# Refining a minibinder against a death-on-curing family toxin

The target is a type II toxin-antitoxin system death-on-curing family toxin from an unclassified Paenibacillus.

Target sequence: MYIQVTLEQIIMFHDFTLEQDGGLSGIKDYGHLEAIWDKPFHHYFGEELYPGLAYKAAIYLESIAQAHAFNDANKRTAVLVMLAFLSMNGRPLRCSEKELFDITIALVTRQIDIGIATNWIALNI

Starting binder sequence: KITDEEIEENKEQFFKRFKKFWKMDLDDAIKALKEAKEEEGEEDEEEDEELEEAIDEAKKKYKRREAEALAQFEQMFEEAKKQNQ

Computed backbone of the complex, before any changes:
Amino acid sequence: MYIQVTLEQIIMFHDFTLEQDGGLSGIKDYGHLEAIWDKPFHHYFGEELYPGLAYKAAIYLESIAQAHAFNDANKRTAVLVMLAFLSMNGRPLRCSEKELFDITIALVTRQIDIGIATNWIALNI
Amino acid sequence: KITDEEIEENKEQFFKRFKKFWKMDLDDAIKALKEAKEEEGEEDEEEDEELEEAIDEAKKKYKRREAEALAQFEQMFEEAKKQNQ
């Protein structure tokens, strides 16, 4: 059983990154976060939609980053949440910060799909 | 099931990574301040002093926010230890 990142924790990351952007982009989008925060743990007909640690990590990254795909603060939130998830579950991600942001951008712009992102994470945990 | 000691090690690794992200953001903020000054034209000593003060203020803000974030991350990892029982 994996430790989940709570909605309150995701909001904390989001608020932190919003203040960093200087306040002029200060649209708070808690509704999006409320809608997607537990997505990695969703079930369909009693089966997990995203089985496995790396898959759930990729879903955190994708769902949060895509909530406001053109907002750099939102990409940083997604990255930090995914890193915290992996670290709390005993498999911290081993990569450079550049690699991490590059793969996040590639995922959000659909240059790679969730399967490629999942495999990359799996190889680096 | 991971141990509390493993969670603590992973927390410290996460803190190191966060500090790297934070440093990158501070460096970007400083770069933006310098670029804004260049657009105003050639430098003089008074405008250099204003830029230096703005950079110093940015560094103070970033250090304060780093401490606040780390305190909240500490609580997050303490909660993770409780869930791991």

All structures and effects here are computed rather than measured, with each outcome resting on a structure prediction model's score for the interface.

## 1. F14V and D25Y

In the starting binder, our first incumbent, F14 on helix 1 lies against target F13, L80, L83 and A84, while D25 forms a salt bridge with target R76. With both substitutions, predicted binding is far weaker, and the mutant is discarded.

The model cannot place it reliably. Valine may be too small for the hydrophobic patch, but the two effects cannot be separated.

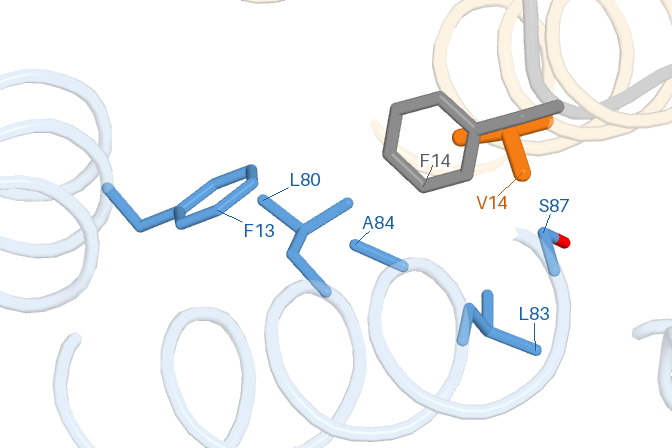
F14V beside target F13, L80, L83 and A84, with the old side chain gray, the new one orange and target residues blue. These views use one predicted model apiece and draw its polar contacts as dashes; the text counts only contacts that most of the models share.

## 2. F21L and A80D

Binder F21, on helix 1, touches target V79, L80, L83, E97 and F101; A80, on helix 2, meets target M88. The mutant is inferior by the score, so the incumbent stays.

L21 keeps only target L80 and F101, and D80 just grazes target I3 and M88. Lost ring surface, a charge beside nonpolar residues, or both could be responsible.

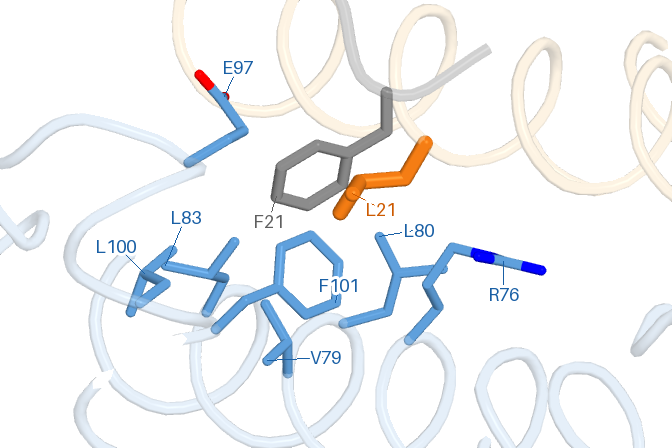
F21L among target V79, L80, L83, E97 and F101.

## 3. D25W

This substitution replaces the binder aspartate that pairs with target R76. Predicted binding is stronger, and the mutant becomes the incumbent.

W25 rests against target R76 and L80, while binder F14 and F21 give up their contact with L80. The broad indole probably buries enough surface to outweigh the salt bridge.

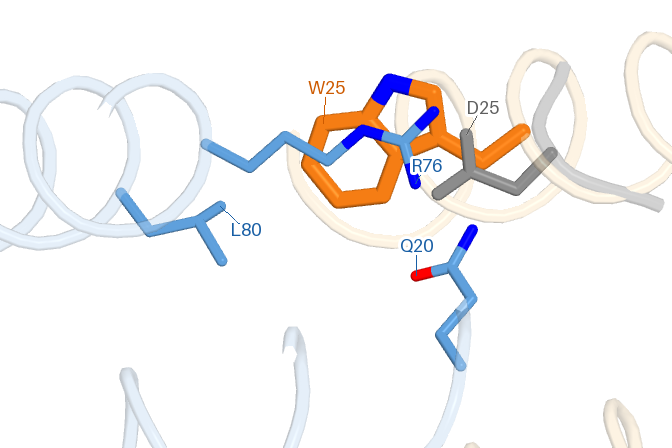
D25W with target Q20, R76 and L80.

## 4. F14S

Binder F14, now touching target F13, L83 and A84, becomes serine. By the score this mutant is far inferior, and F14 is retained.

S14 hydrogen-bonds to target S87 but leaves the hydrophobic patch, and binder F73 loses target M12. A small polar group apparently cannot replace the ring's packing.

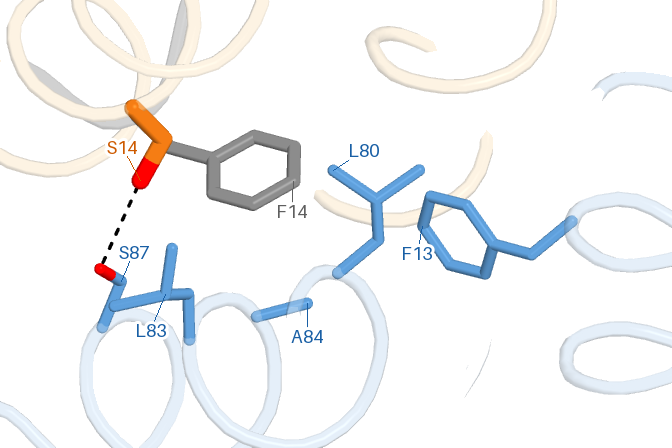
F14S near target F13, L83, A84 and S87.

## 5. N10S and R17Q

On helix 1, N10 touches target S87 and P92 and hydrogen-bonds to the S87 backbone. Binder R17 lies on target L83, bonds to the backbone of L93 and C95, and pairs with E97. Replacing both gives stronger predicted binding and a new incumbent.

S10 and Q17 preserve the backbone bonds to target S87 and L93, respectively, though several other contacts disappear. Shorter side chains may cost less to immobilize, but the contacts alone do not explain the gain.

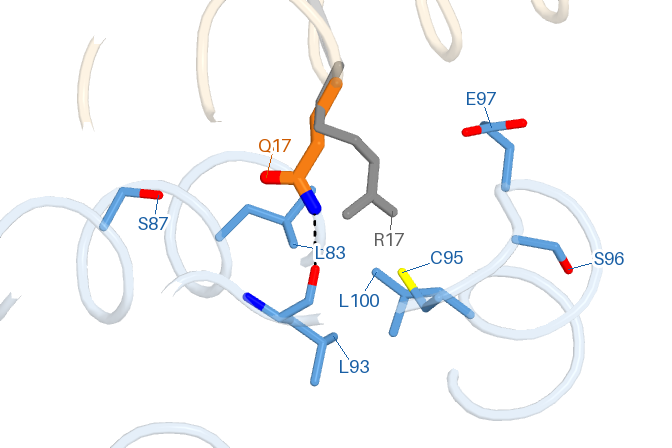
R17Q with target L83, L93, C95 and E97.

## 6. I7A and M76S

Binder I7, on helix 1, only brushes target I3 and M88, whereas M76, on helix 2, nestles among target Q9, F13, A84 and M88. Predicted binding is much weaker with these substitutions, and neither is kept.

A7 makes no lasting contact, and S76 reaches only target Q9. Losing methionine's hydrophobic packing is the likelier cause, though it is not tested alone.

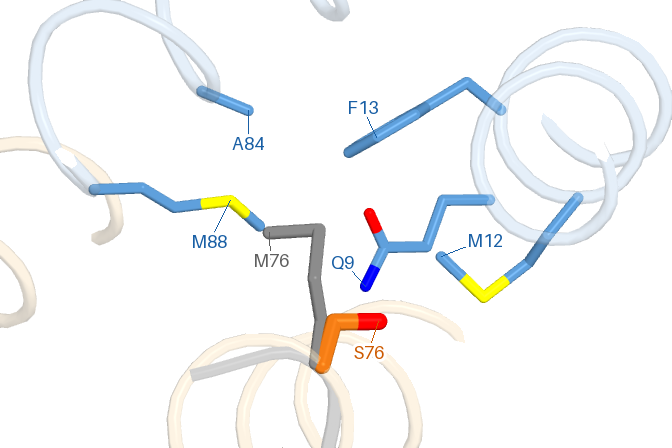
M76S among target Q9, F13, A84 and M88.

## 7. R65K and A80E

On helix 2, R65 lies against target F16 and forms a salt bridge with E19, while binder A80 touches target I3 and M88. The score rates the mutant inferior, leaving the incumbent in place.

K65 bonds instead to the backbone of target L18 and E19, and binder Y62 loses target Q20. E80 keeps alanine's nonpolar neighbors, which may suit its charge poorly. Either substitution could be responsible.

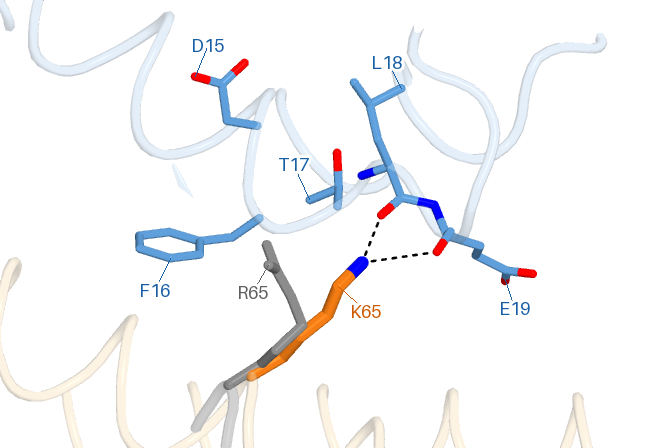
R65K beside target F16, L18 and E19.

## 8. E68D and M76R

Binder E68, on helix 2, skims target F16, and M76 occupies its site by target Q9, F13, A84 and M88. The mutant's predicted binding is far weaker, so it is dropped.

D68 has no stable contact. R76 leaves target F13 and A84, bonding to the Q4 backbone and touching T6, Q9 and M88. As with serine, this suggests that position 76 needs a hydrophobic side chain, although E68D may contribute.

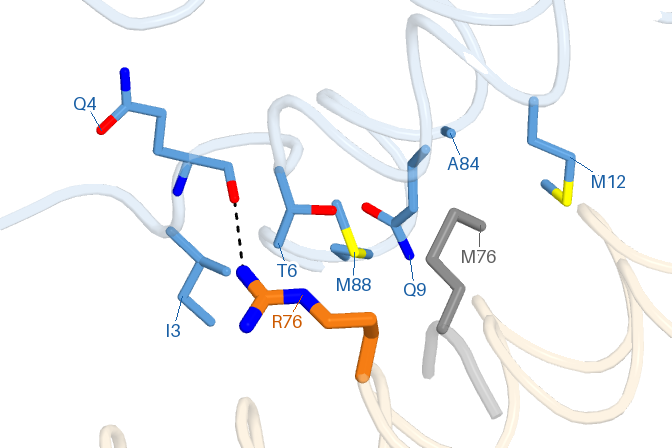
M76R with target Q4, T6, Q9, A84 and M88.

## 9. E79R and Q83S

Near the end of helix 2, E79 hydrogen-bonds to target Q9, and Q83 lightly contacts target I3 and Q4. Predicted binding is essentially unchanged, and the incumbent stands.

R79 forms a salt bridge with target E8, while S83 has no steady partner. One peripheral polar interaction seems about as useful as the other.

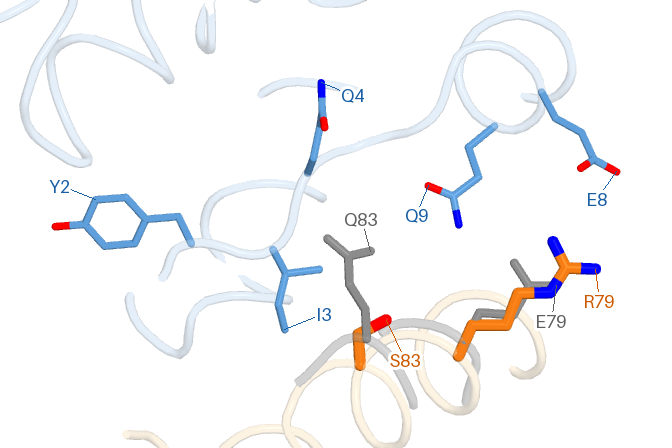
E79R and Q83S near target I3, Q4, E8 and Q9.

## 10. R65K

Lysine alone now replaces the binder arginine that meets target F16 and E19. The mutant is comparable by the score and is not adopted.

K65 merely grazes target F16, so the salt bridge appears dispensable. This points to A80E, alone or combined with lysine, as the liability in mutant 7.

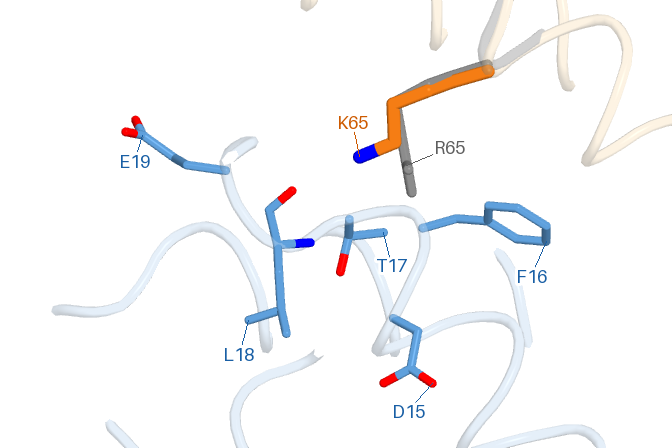
R65K with target D15, F16 and E19.

## 11. F14L and W25N

Binder F14 contacts target F13, L83, A84 and S87, and W25 covers target R76, L80 and F101. Exchanging both rings makes predicted binding much weaker, so both remain.

L14 touches target F13, L80 and A84. N25 meets target Q20 and hydrogen-bonds to R76, and binder F21 loses target L83, E97 and L100. The helix 1 aromatics may work as a cluster, but neither substitution can be singled out.

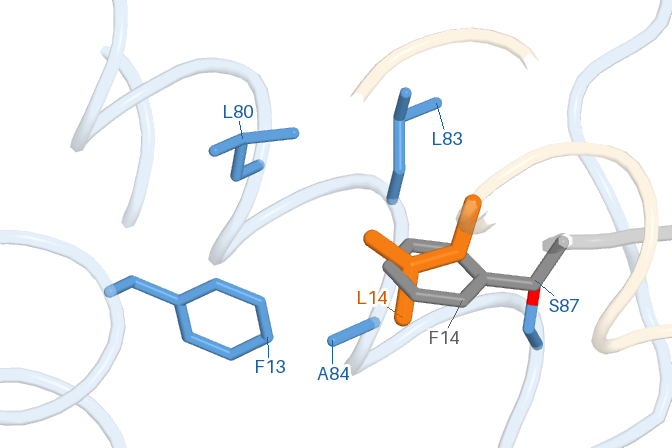
F14L among target F13, L80, L83 and A84.

## 12. K61R and R65L

On helix 2, K61 touches target E19, and R65 pairs with that same glutamate while resting on target F16. This mutant is superior by the score and takes over as the incumbent.

R61 extends along target Q20, D21 and G22, bonding to the Q20 backbone, while binder Y62 loses its hydrogen bond to Q20. L65 lies against target F16 and E19. The gain could come from arginine's reach, leucine's nonpolar fit, or both.

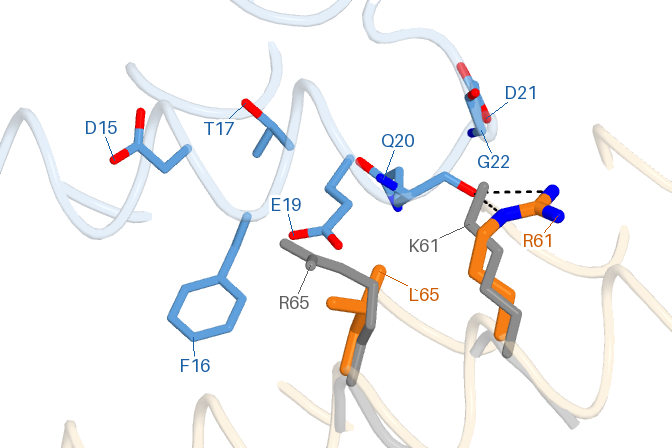
K61R and R65L with target F16, E19, Q20, D21 and G22.

## 13. A80G

Glycine removes the binder methyl group that touches target I3 and M88. Predicted binding stays about level, and alanine is kept.

G80 scarcely reaches either residue, suggesting that this packing contributes little.

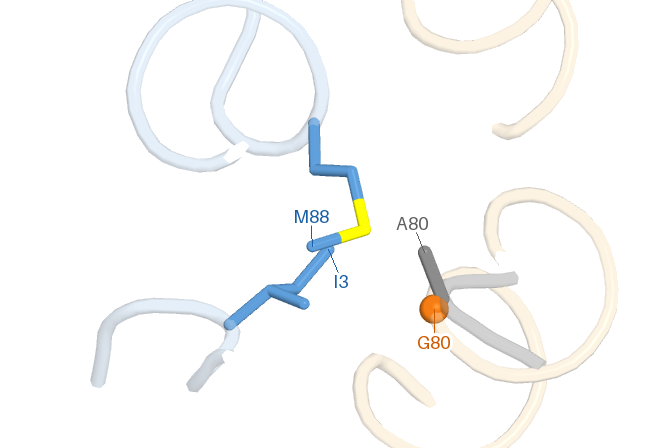
A80G beside target I3 and M88.

## 14. F14D and E68D

Binder F14 sits on target F13, L83, A84 and S87, and E68 now rests against target F16. With aspartate at both positions, the mutant is far inferior by the score and is set aside.

No dependable binding arrangement emerges. Burying a charge in the hydrophobic patch is probably costly, consistent with the other F14 mutants, though E68D is not tested separately.

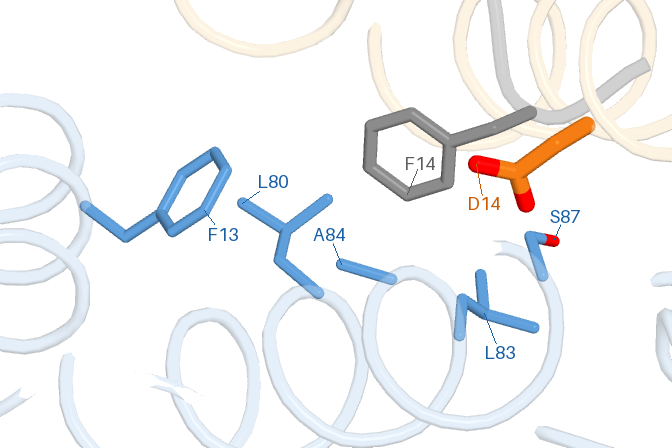
F14D near target F13, L83, A84 and S87.

## 15. S10N and F73I

Binder S10, touching target S87, reverts to asparagine, while F73 on helix 2, touching target M12 and F13, becomes isoleucine. The score shows a near tie, so the incumbent continues.

N10 bonds to the target S87 backbone, and I73 keeps target F13 but loses M12. Both positions may be tolerant, or opposing effects may cancel.

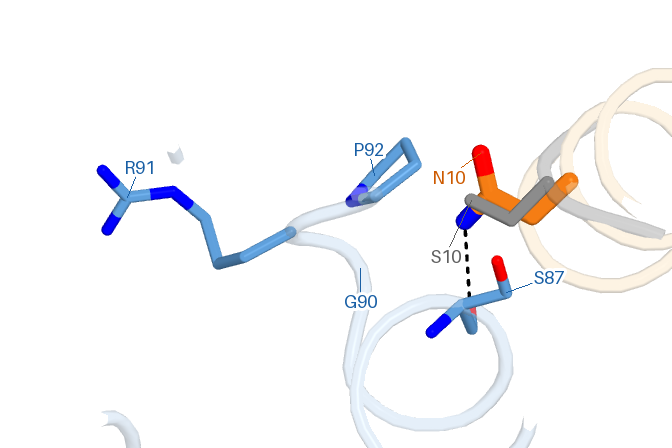
S10N with target S87, G90 and P92.

## 16. K20R and L65F

Binder K20, on helix 1, contacts target E97, and L65 contacts target F16 and E19. Predicted binding is weaker after these substitutions, and neither is carried forward.

R20 adds a salt bridge to target E97, while F65 keeps target E19 but loses F16. The bulkier ring may fit poorly, although K20R cannot be ruled out.

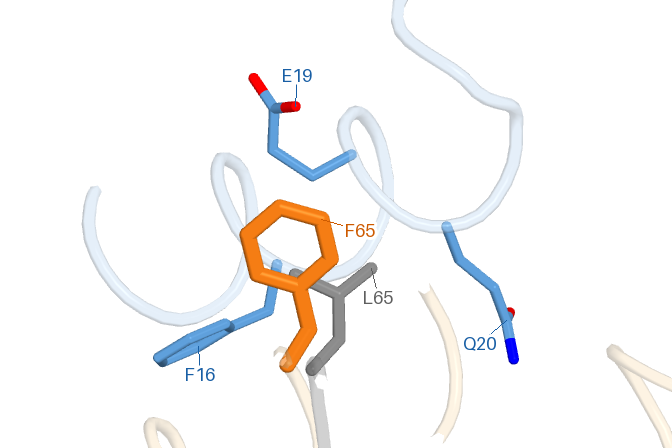
L65F beside target F16, E19 and Q20.

## The final design

The best design is mutant 12, carrying N10S, R17Q, D25W, K61R and R65L. Its predicted binding is far stronger than the starting binder's, and its interface is modelled with confidence.

Final sequence: KITDEEIEESKEQFFKQFKKFWKMWLDDAIKALKEAKEEEGEEDEEEDEELEEAIDEAKKRYKRLEAEALAQFEQMFEEAKKQNQ

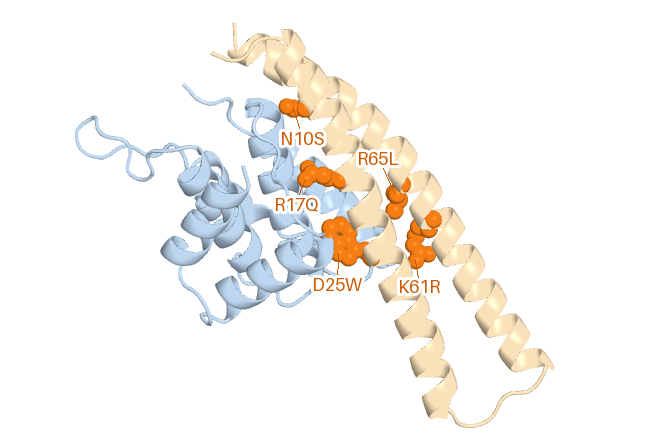
The final complex, with the target pale blue, the binder pale orange and side chains that differ from the start as orange spheres.

## What this target wants from a binder

The predictions favor a broad hydrophobic face across both helices. On helix 1, that means aromatic F14, F21 and W25 over the target surface around L80, L83, A84 and F101; single substitutions support positions 14 and 25 most directly. On helix 2, paired substitutions suggest keeping hydrophobic M76 against target F13 and A84.

Around this core, the predictions favor binder S10 with Q17, near target S87 and L93, and binder R61 with L65, along target F16 to G22, each supported only as a pair. Binder positions 73, 79 and 83 appear more forgiving, and position 80 accepts alanine or glycine.

They argue against shrinking F14, putting polar residues at binder positions 14 or 76, and probably acidic residues at 80. They also give little reason to trade packing for salt bridges, since each improvement gives one up.